# Fitting a minibinder to a Bacteroides DUF4099 domain

How do you cover an oily patch of protein when charged groups crowd its borders? This site, on a DUF4099 domain-containing protein from Bacteroides faecis, mixes phenylalanines, valines and prolines with arginines and aspartates, and it includes a strand with backbone groups available for pairing. A binder has to bury the nonpolar surface without leaving polar atoms stranded away from water.

The target sequence: MNTVRFELIELPYPTLARFGLTQEMIEDLPMRVLDEICDGRHSPVLPVRVRDEKGELIESRSRFALVRRDDGRPDVVFYPVLESSPLERYV

The starting design, an 89-residue minibinder: DELLFQKIIEKNGITLYADVEYDDIIEDGEPKVLWVVSFYKDKERTEFVDDFKMIVPGTAEGLTDTEKLQIGKLALIMAVAAVQPYLSQ

This is the structural model for those sequences.
């Protein structure tokens, strides 16, 4: 069984926020997109933002999908959109 | 799983040992590469903390060594962001 189902109340906003995906940003997505995310499908491409070890902001484009941890809590898996010049981005 | 590299993460007096690995998988009938960063409390890797996963299309054979390193470094940066609750006091 590969079907994954989540309720909107279960979305792991603290986890998403660590990647710059704010609750406001997610809630502003069209309902059909939110329904797809809750069915375990991929999000649209979104701007992921994290800080590297030097404190510099890294902005990347990525989809995510919801998964369940072993204890049943919601979590996320990322599907990054890789740039055509990957050599210089994270060296 | 293939181990690409290891890192020591130190913050707020806490030390974590990170392993960056990748593996070929099939998802929805398509070949993909699963990237996993695993965090441990000890250098012997006996006290697991958490992991971070991301998925890239294609196969490991289709990636150059440079591309593998670049993707693995992205995975680590994102994984450190994901594990921040364990690094905060």
């Amino acid at each position: 069984m590969n079907t994954v189902r989540f309720e909107l109340i279960e979305l792991p906003y603290p986890t998403l926020a660590r990647f710059g995906l704010t609750q406001e940003m997610i809630e502003d997505l069209p309902m059909r997109v939110l329904d797809e995310i809750c069915d375990g499908r991929h999000s649209p491409v979104l701007p992921v933002r994290v800080r590297d070890e030097k404190g510099e902001l890294i902005e990347s484009r990525s989809r995510f999908a919801l998964v369940r941890r072993d204890d049943g809590r919601p979590d996320v898996v990322f599907y990054p959109v890789l740039e055509s010049s990957p050599l210089e981005r994270y060296v | 799983d293939e181990l690409l590299f290891q890192k020591i993460i130190e913050k707020n007096g806490i030390t974590l040992y990170a392993d960056v690995e990748y593996d070929d998988i099939i998802e929805d009938g398509e070949p993909k590469v699963l990237w996993v960063v695993s965090f441990y409390k000890d250098k012997e890797r006996t006290e697991f903390v958490d992991d971070f996963k991301m998925i890239v299309p294609g196969t490991a054979e289709g990636l150059t060594d440079t591309e593998k390193l670049q993707i693995g470094k992205l995975a680590l940066i994102m994984a450190v962001a994901a594990v921040q609750p364990y690094l905060s006091q």

The binder lays its fourth strand along the target's strand at Val77 to Tyr79, while its first helix runs across the target's Phe19, Val50 and Pro80. All the structures and binding effects described here are predicted by computer, and none is measured. Each trial mutates the best design so far and is compared with it.

## The helix and the pairing strand

Trial 1 combines three helix mutations, Ile71Tyr, Lys73Glu and Pro85Trp. The original residues rest on the target's Leu82, Tyr90 and Arg18, respectively. This variant is predicted to bind worse. Tyr71 and Trp85 keep their predecessors' partners, but Glu73 has no steady contact, and the binder's Val56 leaves the target's Leu82. The lost packing may matter, though no single mutation can be blamed.

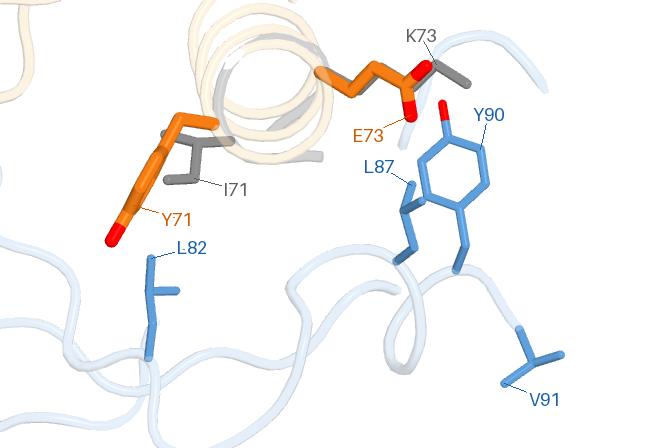
Ile71Tyr and Lys73Glu near the target's Leu82, Leu87 and Tyr90, with old side chains in gray, new ones in orange and target residues in blue. Each close-up shows one of several predicted models, with close polar atoms joined by dashes; only those that persist from model to model count as bonds in the text.

Trial 2 makes Phe52Tyr in the pairing strand, where the phenylalanine lies against the target's Phe19 and Phe78. Predicted binding stays about the same. Tyrosine touches both rings too, so its hydroxyl seems to be accommodated without adding anything useful.

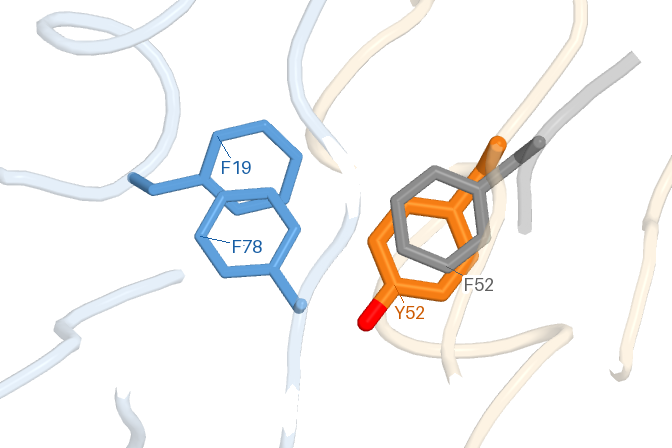
Phe52Tyr with the target's Phe19 and Phe78.

Trial 3 takes the same binder phenylalanine off those two rings with Phe52Leu. The modelled interface is essentially as good as before. Leucine also reaches both target residues, suggesting that this spot needs nonpolar contact more than aromatic stacking.

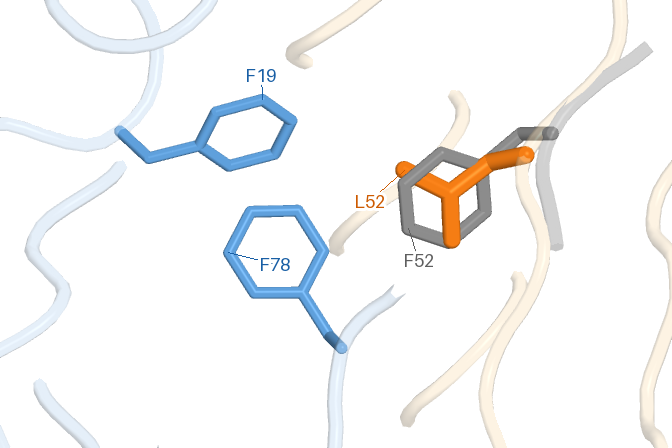
Phe52Leu beside the target's Phe19 and Phe78.

Next door, trial 4 makes Lys53Arg, replacing a lysine that only grazes the target's Val77 and Phe78. No real change in binding is predicted. Arg53 lies against Val77 and forms a backbone hydrogen bond with Phe78, while the binder's Asp51 gains a salt bridge to the target's Arg69. However, Arg53 also brings its positive charge near Arg69, which may offset those gains.

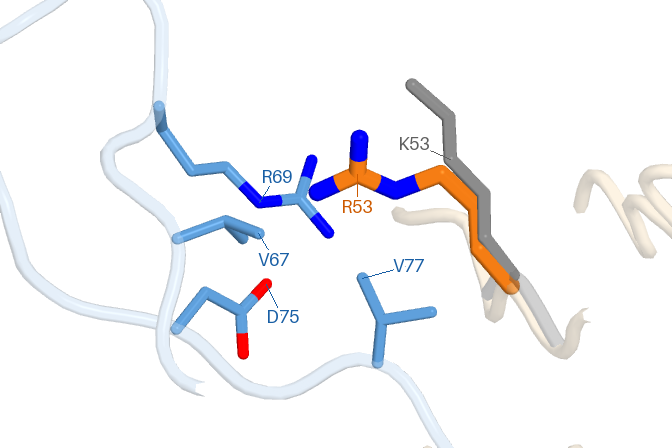
Lys53Arg among the target's Val67, Arg69, Asp75 and Val77.

Trial 5 returns to the helix with Gln70Lys, where glutamine leans on the target's Leu87. The variant is expected to bind about as well as the best design so far. Lysine gives up that contact and merely brushes the target's Glu88, so the opposite charges apparently form no useful pair.

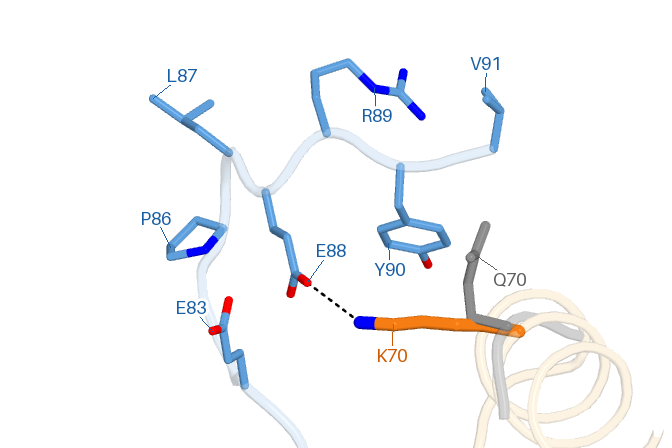
Gln70Lys beside the target's stretch from Pro86 to Val91.

Trial 6 brings together Lys73Ile, Met78Glu and Ala81Val. Beforehand, Lys73 touches the target's Tyr90, Met78 its Phe19 and Phe78, and Ala81 its Val50. The modelled interface deteriorates sharply. Ile73 finds no steady partner, Glu78 keeps only Phe19, and Val81 adds contact with Arg18 and Phe19. Pressing a carboxylate against a nonpolar ring is a plausible cost, since the charge must shed water, but the other mutations could contribute.

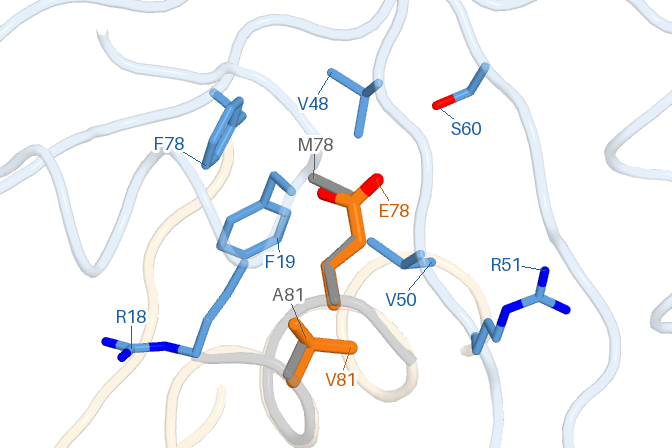
Ala81Val and Met78Glu near the target's Arg18, Phe19, Val50 and Phe78.

Trial 7 makes Glu27Leu, Ile55Asn and Gln70Gly. Glu27 packs against the target's Tyr79 and hydrogen bonds to it, Ile55 covers its Val77 and Tyr79, and Gln70 meets its Leu87. The result is expected to be a much weaker binder. Leu27 loses the hydrogen bond, and Gly70 has no steady contact. Asn55 retains the backbone pairing with the target's Phe78 and gains a hydrogen bond to Tyr79, but lets go of Val77. Reduced nonpolar burial and a helix loosened by glycine are both possible causes.

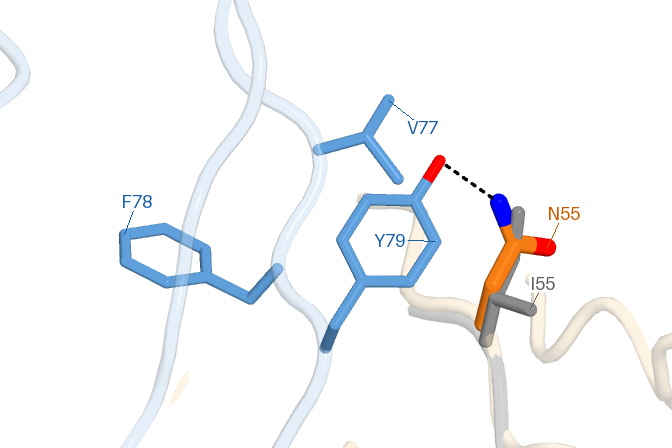
Ile55Asn against the target's Val77, Phe78 and Tyr79.

## Around the target's Arg18 and the rim

Trial 8 makes Glu67Gln, at a helix position with no lasting target contact. Predicted binding hardly moves. Glutamine does not engage the target either, so this charge probably matters little to the interface.

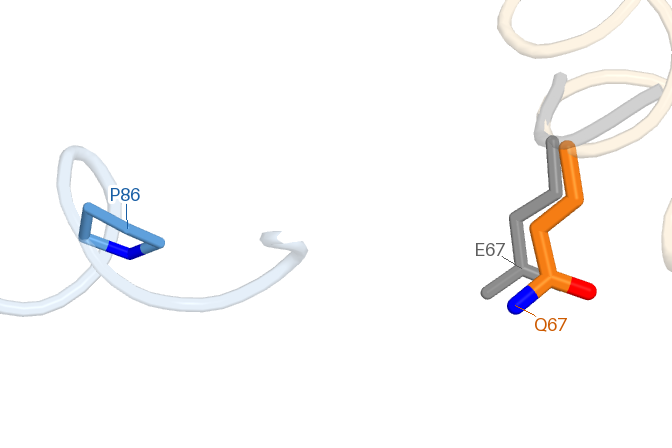
Glu67Gln with the target's Pro86.

Trial 9 makes Ala81Arg, replacing the methyl group that sits on the target's Val50. This is predicted to weaken binding greatly. Arginine still touches Val50, spreads onto the target's Arg18 and Phe19, and hydrogen bonds to the Arg18 backbone. Those additions may come at too high a price, because a long, positive side chain now occupies an alanine's place beside another arginine.

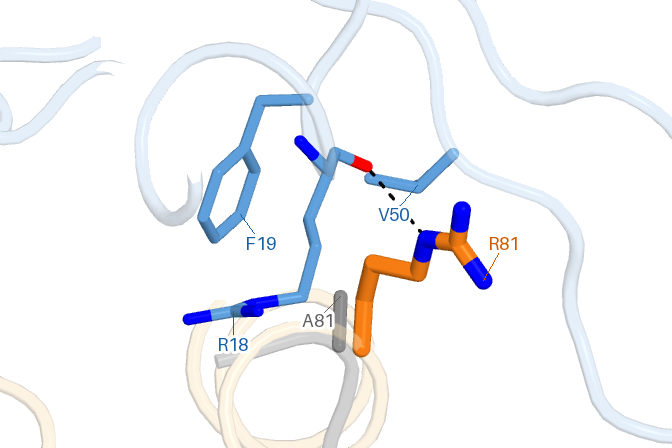
Ala81Arg next to the target's Arg18, Phe19 and Val50.

Trial 10 makes Lys32His in the binder's third strand, where lysine just skims the target's His42 and Tyr79. The modelled interface is neither better nor worse. Histidine has no steady contact, and there was probably little to lose.

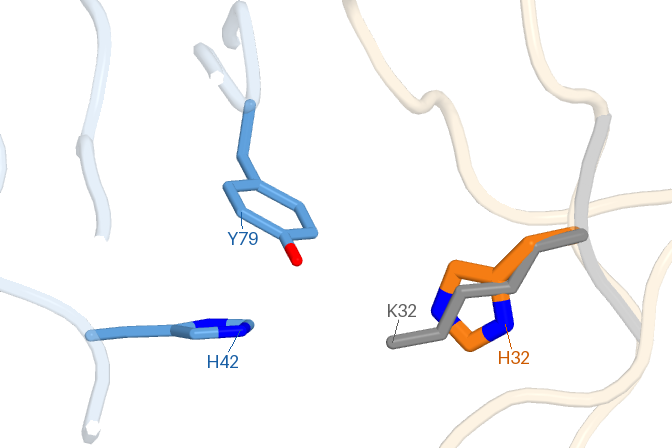
Lys32His near the target's His42 and Tyr79.

Trial 11 makes Asp50Asn, neutralizing a binder residue that forms a salt bridge with the target's Arg69. Binding is predicted to remain much the same. Asparagine makes only glancing contact with the target's Arg18 and Arg69. The bridge appears dispensable, perhaps because water competes well for both charges, although small contact shifts elsewhere could compensate.

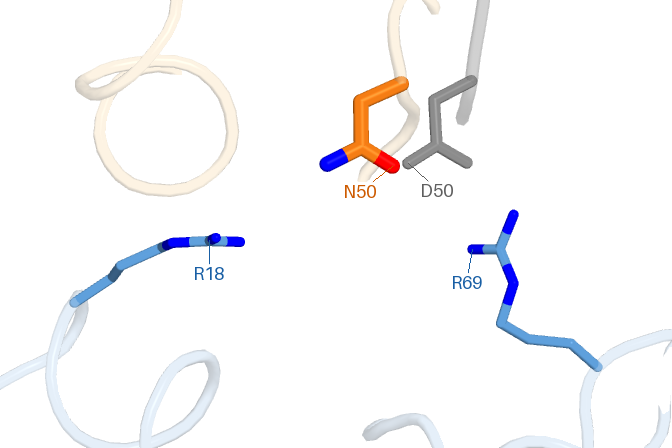
Asp50Asn with the target's Arg18 and Arg69.

## Near the target's Pro80 and Tyr79

Trial 12 makes Leu74Phe in the helix, where leucine rests on the target's Pro80. The variant is predicted to bind better. Phenylalanine keeps Pro80 and extends to the target's Ser60 and Leu82, while the binder's Met78 picks up the target's Val48. The broader ring likely fills space that leucine left open. Phe74 is carried forward in the new best design so far.

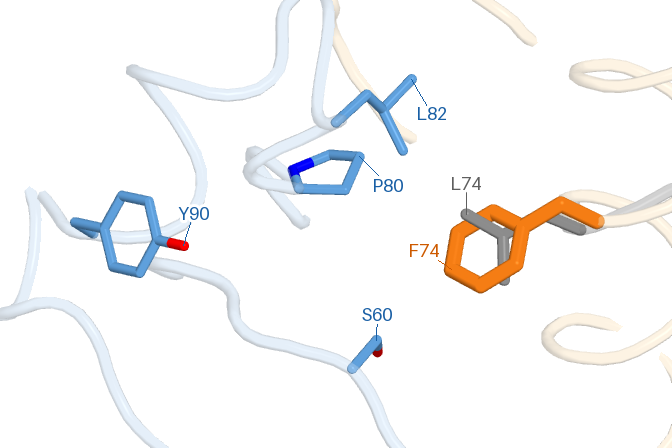
Leu74Phe among the target's Ser60, Pro80, Leu82 and Tyr90.

Trial 13 makes Glu27Trp, replacing the glutamate that lies against the target's Tyr79 and hydrogen bonds to it. The modelled interface deteriorates. Tryptophan preserves both kinds of interaction, while the binder's Val56 loses the target's Pro80 and its Gln70 gains the target's Val91. These contacts offer no clear explanation.

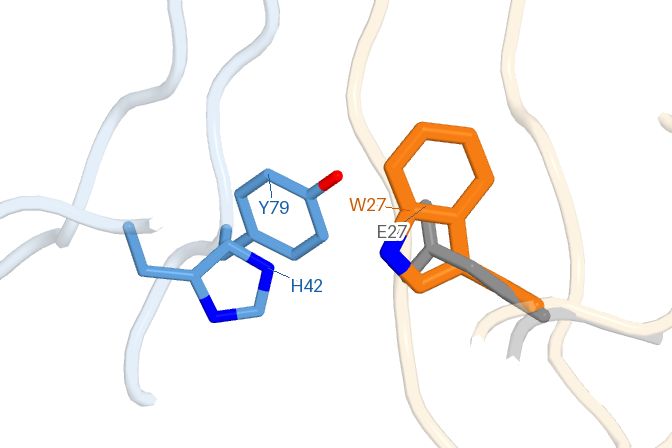
Glu27Trp beside the target's His42 and Tyr79.

Trial 14 combines Glu27Leu, Lys53Phe and Met78Tyr. Going in, Glu27 has its hold on the target's Tyr79, Lys53 pairs through its backbone with the target's Phe78, and Met78 contacts the target's Phe19, Val48 and Val50. Together they are predicted to weaken binding severely. Tyr78 adds packing on Phe78 and a hydrogen bond to the target's Ser60, but Leu27 lacks the bond to Tyr79. Phe53 touches the target's Val77 without the backbone pairing, and the binder's Met54 leaves Phe78. Tyrosine may be wedging the strands apart, though the trial cannot separate that from the other changes.

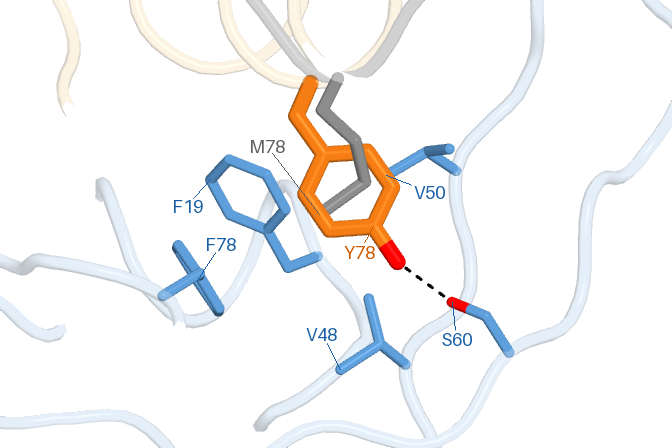
Met78Tyr amid the target's Phe19, Val48, Val50, Ser60 and Phe78.

Trial 15 makes Ile9Phe in the binder's first strand, at a residue with no stable target partner. Predicted binding is about level. The ring reaches the target's Glu53, a charged residue that probably offers little nonpolar burial. The binder's Val56 again loses the target's Pro80, so that loss alone is unlikely to explain trial 13.

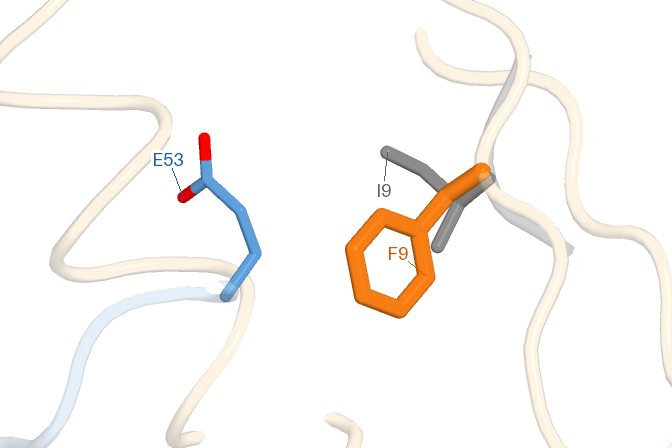
Ile9Phe with the target's Glu53.

## From the target's Phe19 to its C-terminal segment

Trial 16 makes Phe52Val, Val56Ile and Ala82Val. Phe52 touches the target's Phe19 and Phe78, and Val56 its Pro80 and Leu82. Ala82 rests on Phe19, with a backbone hydrogen bond to the target's Arg18. The modelled interface holds roughly steady. Val52 and Ile56 keep the same partners, whereas Val82 only grazes the target's Thr15 and Arg18. The strand seems tolerant of nonpolar swaps, although opposing effects could be cancelling.

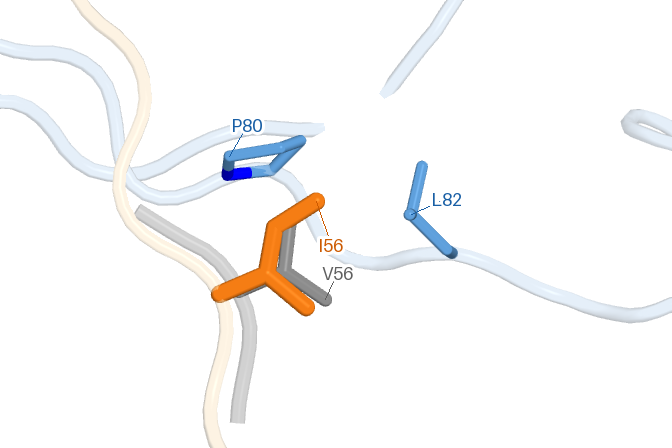
Val56Ile against the target's Pro80 and Leu82.

Trial 17 makes Asp28Leu, Ile71Phe and Pro85Gln. Asp28 sits in a loop without steady contact, Ile71 meets the target's Leu82, and Pro85 meets its Arg18. The variant is expected to be a comparable binder. Leu28 remains unengaged and Gln85 scarcely reaches Arg18. Phe71 adds the target's Leu87, but the binder's Phe74 loses the target's Ser60, so packing may simply be redistributed.

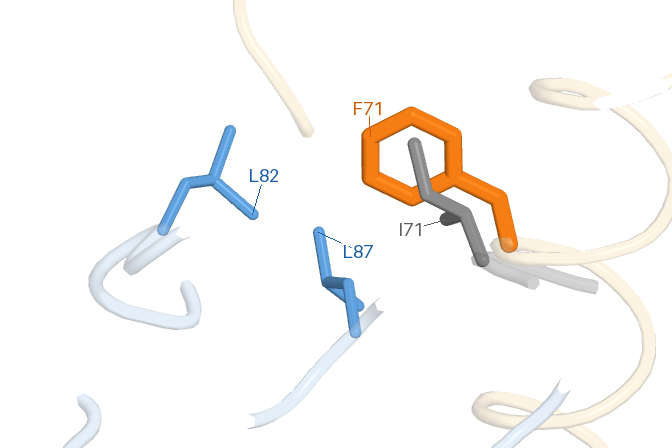
Ile71Phe beside the target's Leu82 and Leu87.

Trial 18 changes three helix residues with Phe74Trp, Met78Gln and Ala81Asn. Phe74 starts out on the target's Ser60, Pro80 and Leu82, Met78 on its Phe19, Val48 and Val50, and Ala81 on its Val50. The combination is predicted to strengthen binding, and all three mutations pass into the best design so far.

Trp74 trades Pro80 and Leu82 for a wider pocket formed by the target's Val50, Ile58, Ser60, Ser85, Pro86, Leu87 and Tyr90, and it hydrogen bonds to Ser85. Gln78 keeps only Phe19. Asn81 stays on Val50 while hydrogen bonding to the target's Arg18 and the backbones of its Arg18 and Arg51. The binder's Gln70 also bonds to the backbone at the target's Leu87 and Tyr90. An indole can supply both surface and a hydrogen bond donor, and a short, neutral amide may fit where arginine did not. Still, the gain can only be credited to the set.

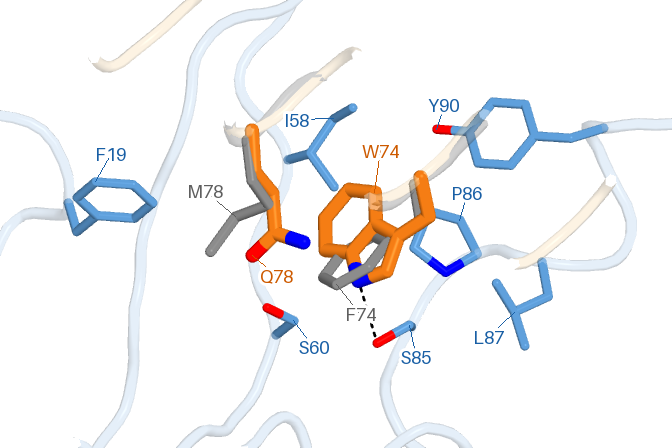
Phe74Trp and Met78Gln with the target's Phe19, Ile58, Ser60, Ser85, Pro86, Leu87 and Tyr90.

Trial 19 makes Asn12Leu in a binder loop that has no steady contact with the target. This variant is predicted to bind worse. Leucine settles against the target's Asp52 and Glu53, and the binder's Lys11 also meets Glu53, but the binder's Asn81 loses part of its hydrogen bonding with the target's Arg18. A nonpolar group against acidic residues is probably a poor exchange for those bonds.

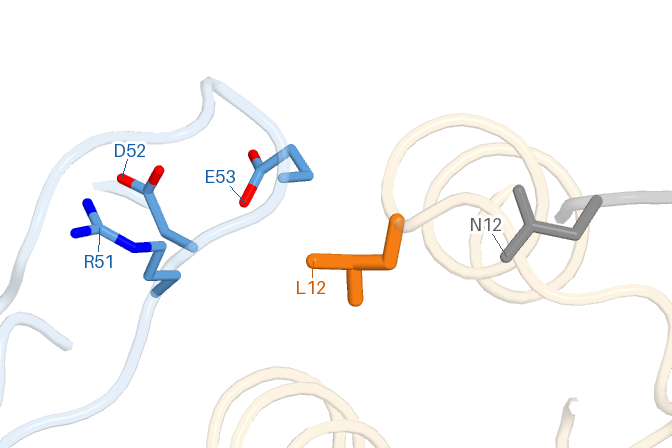
Asn12Leu near the target's Arg51, Asp52 and Glu53, with the old binder overlaid on the new pose.

## What the target asks of a binder

The best design overall comes from trial 18 and differs from the start by Leu74Trp, Met78Gln and Ala81Asn. It is predicted to bind better than the starting design, with an interface that is modelled confidently.

Its sequence: DELLFQKIIEKNGITLYADVEYDDIIEDGEPKVLWVVSFYKDKERTEFVDDFKMIVPGTAEGLTDTEKLQIGKWALIQAVNAVQPYLSQ

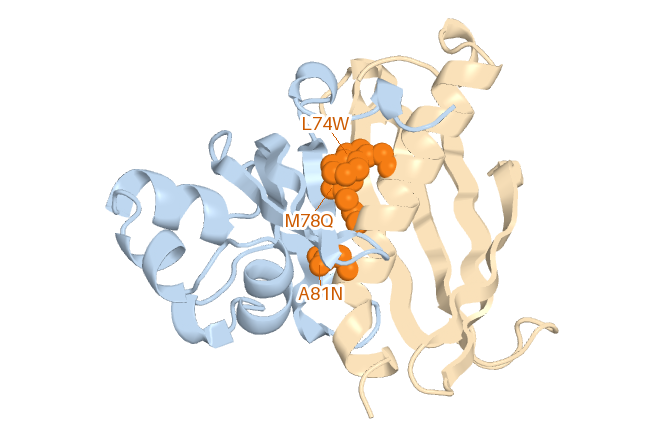
The final complex, with the target in pale blue, the binder in pale orange and side chains that differ from the start as orange spheres.

The predictions favor a large aromatic side chain at binder position 74. Phenylalanine helps by itself, and tryptophan, accompanied by Gln78 and Asn81, reaches the pocket between the target's Val50 and Tyr90. In that arrangement, neutral amides at binder positions 70 and 81 bond to the target's backbone, while Gln78 covers its Phe19. Arginine at 81 is strongly disfavored. Glutamate and tyrosine at 78 are suspect, although both appear only alongside other mutations.

The other support is the binder's strand from 52 to 56, paired with the backbone at the target's Phe78. The models favor keeping nonpolar side chains at 52, 54, 55 and 56, with considerable freedom of shape at 52. Binder Glu27, against the target's Tyr79, is worth retaining, since every variant that replaces it is predicted to bind worse.

At the rim, the charge changes tried alone make little predicted difference, and hydrophobic additions bring no benefit, with leucine at binder position 12 a liability. The predictions favor filling the pocket under the helix while preserving the strand pairing and the hydrogen bonds around the target's Arg18.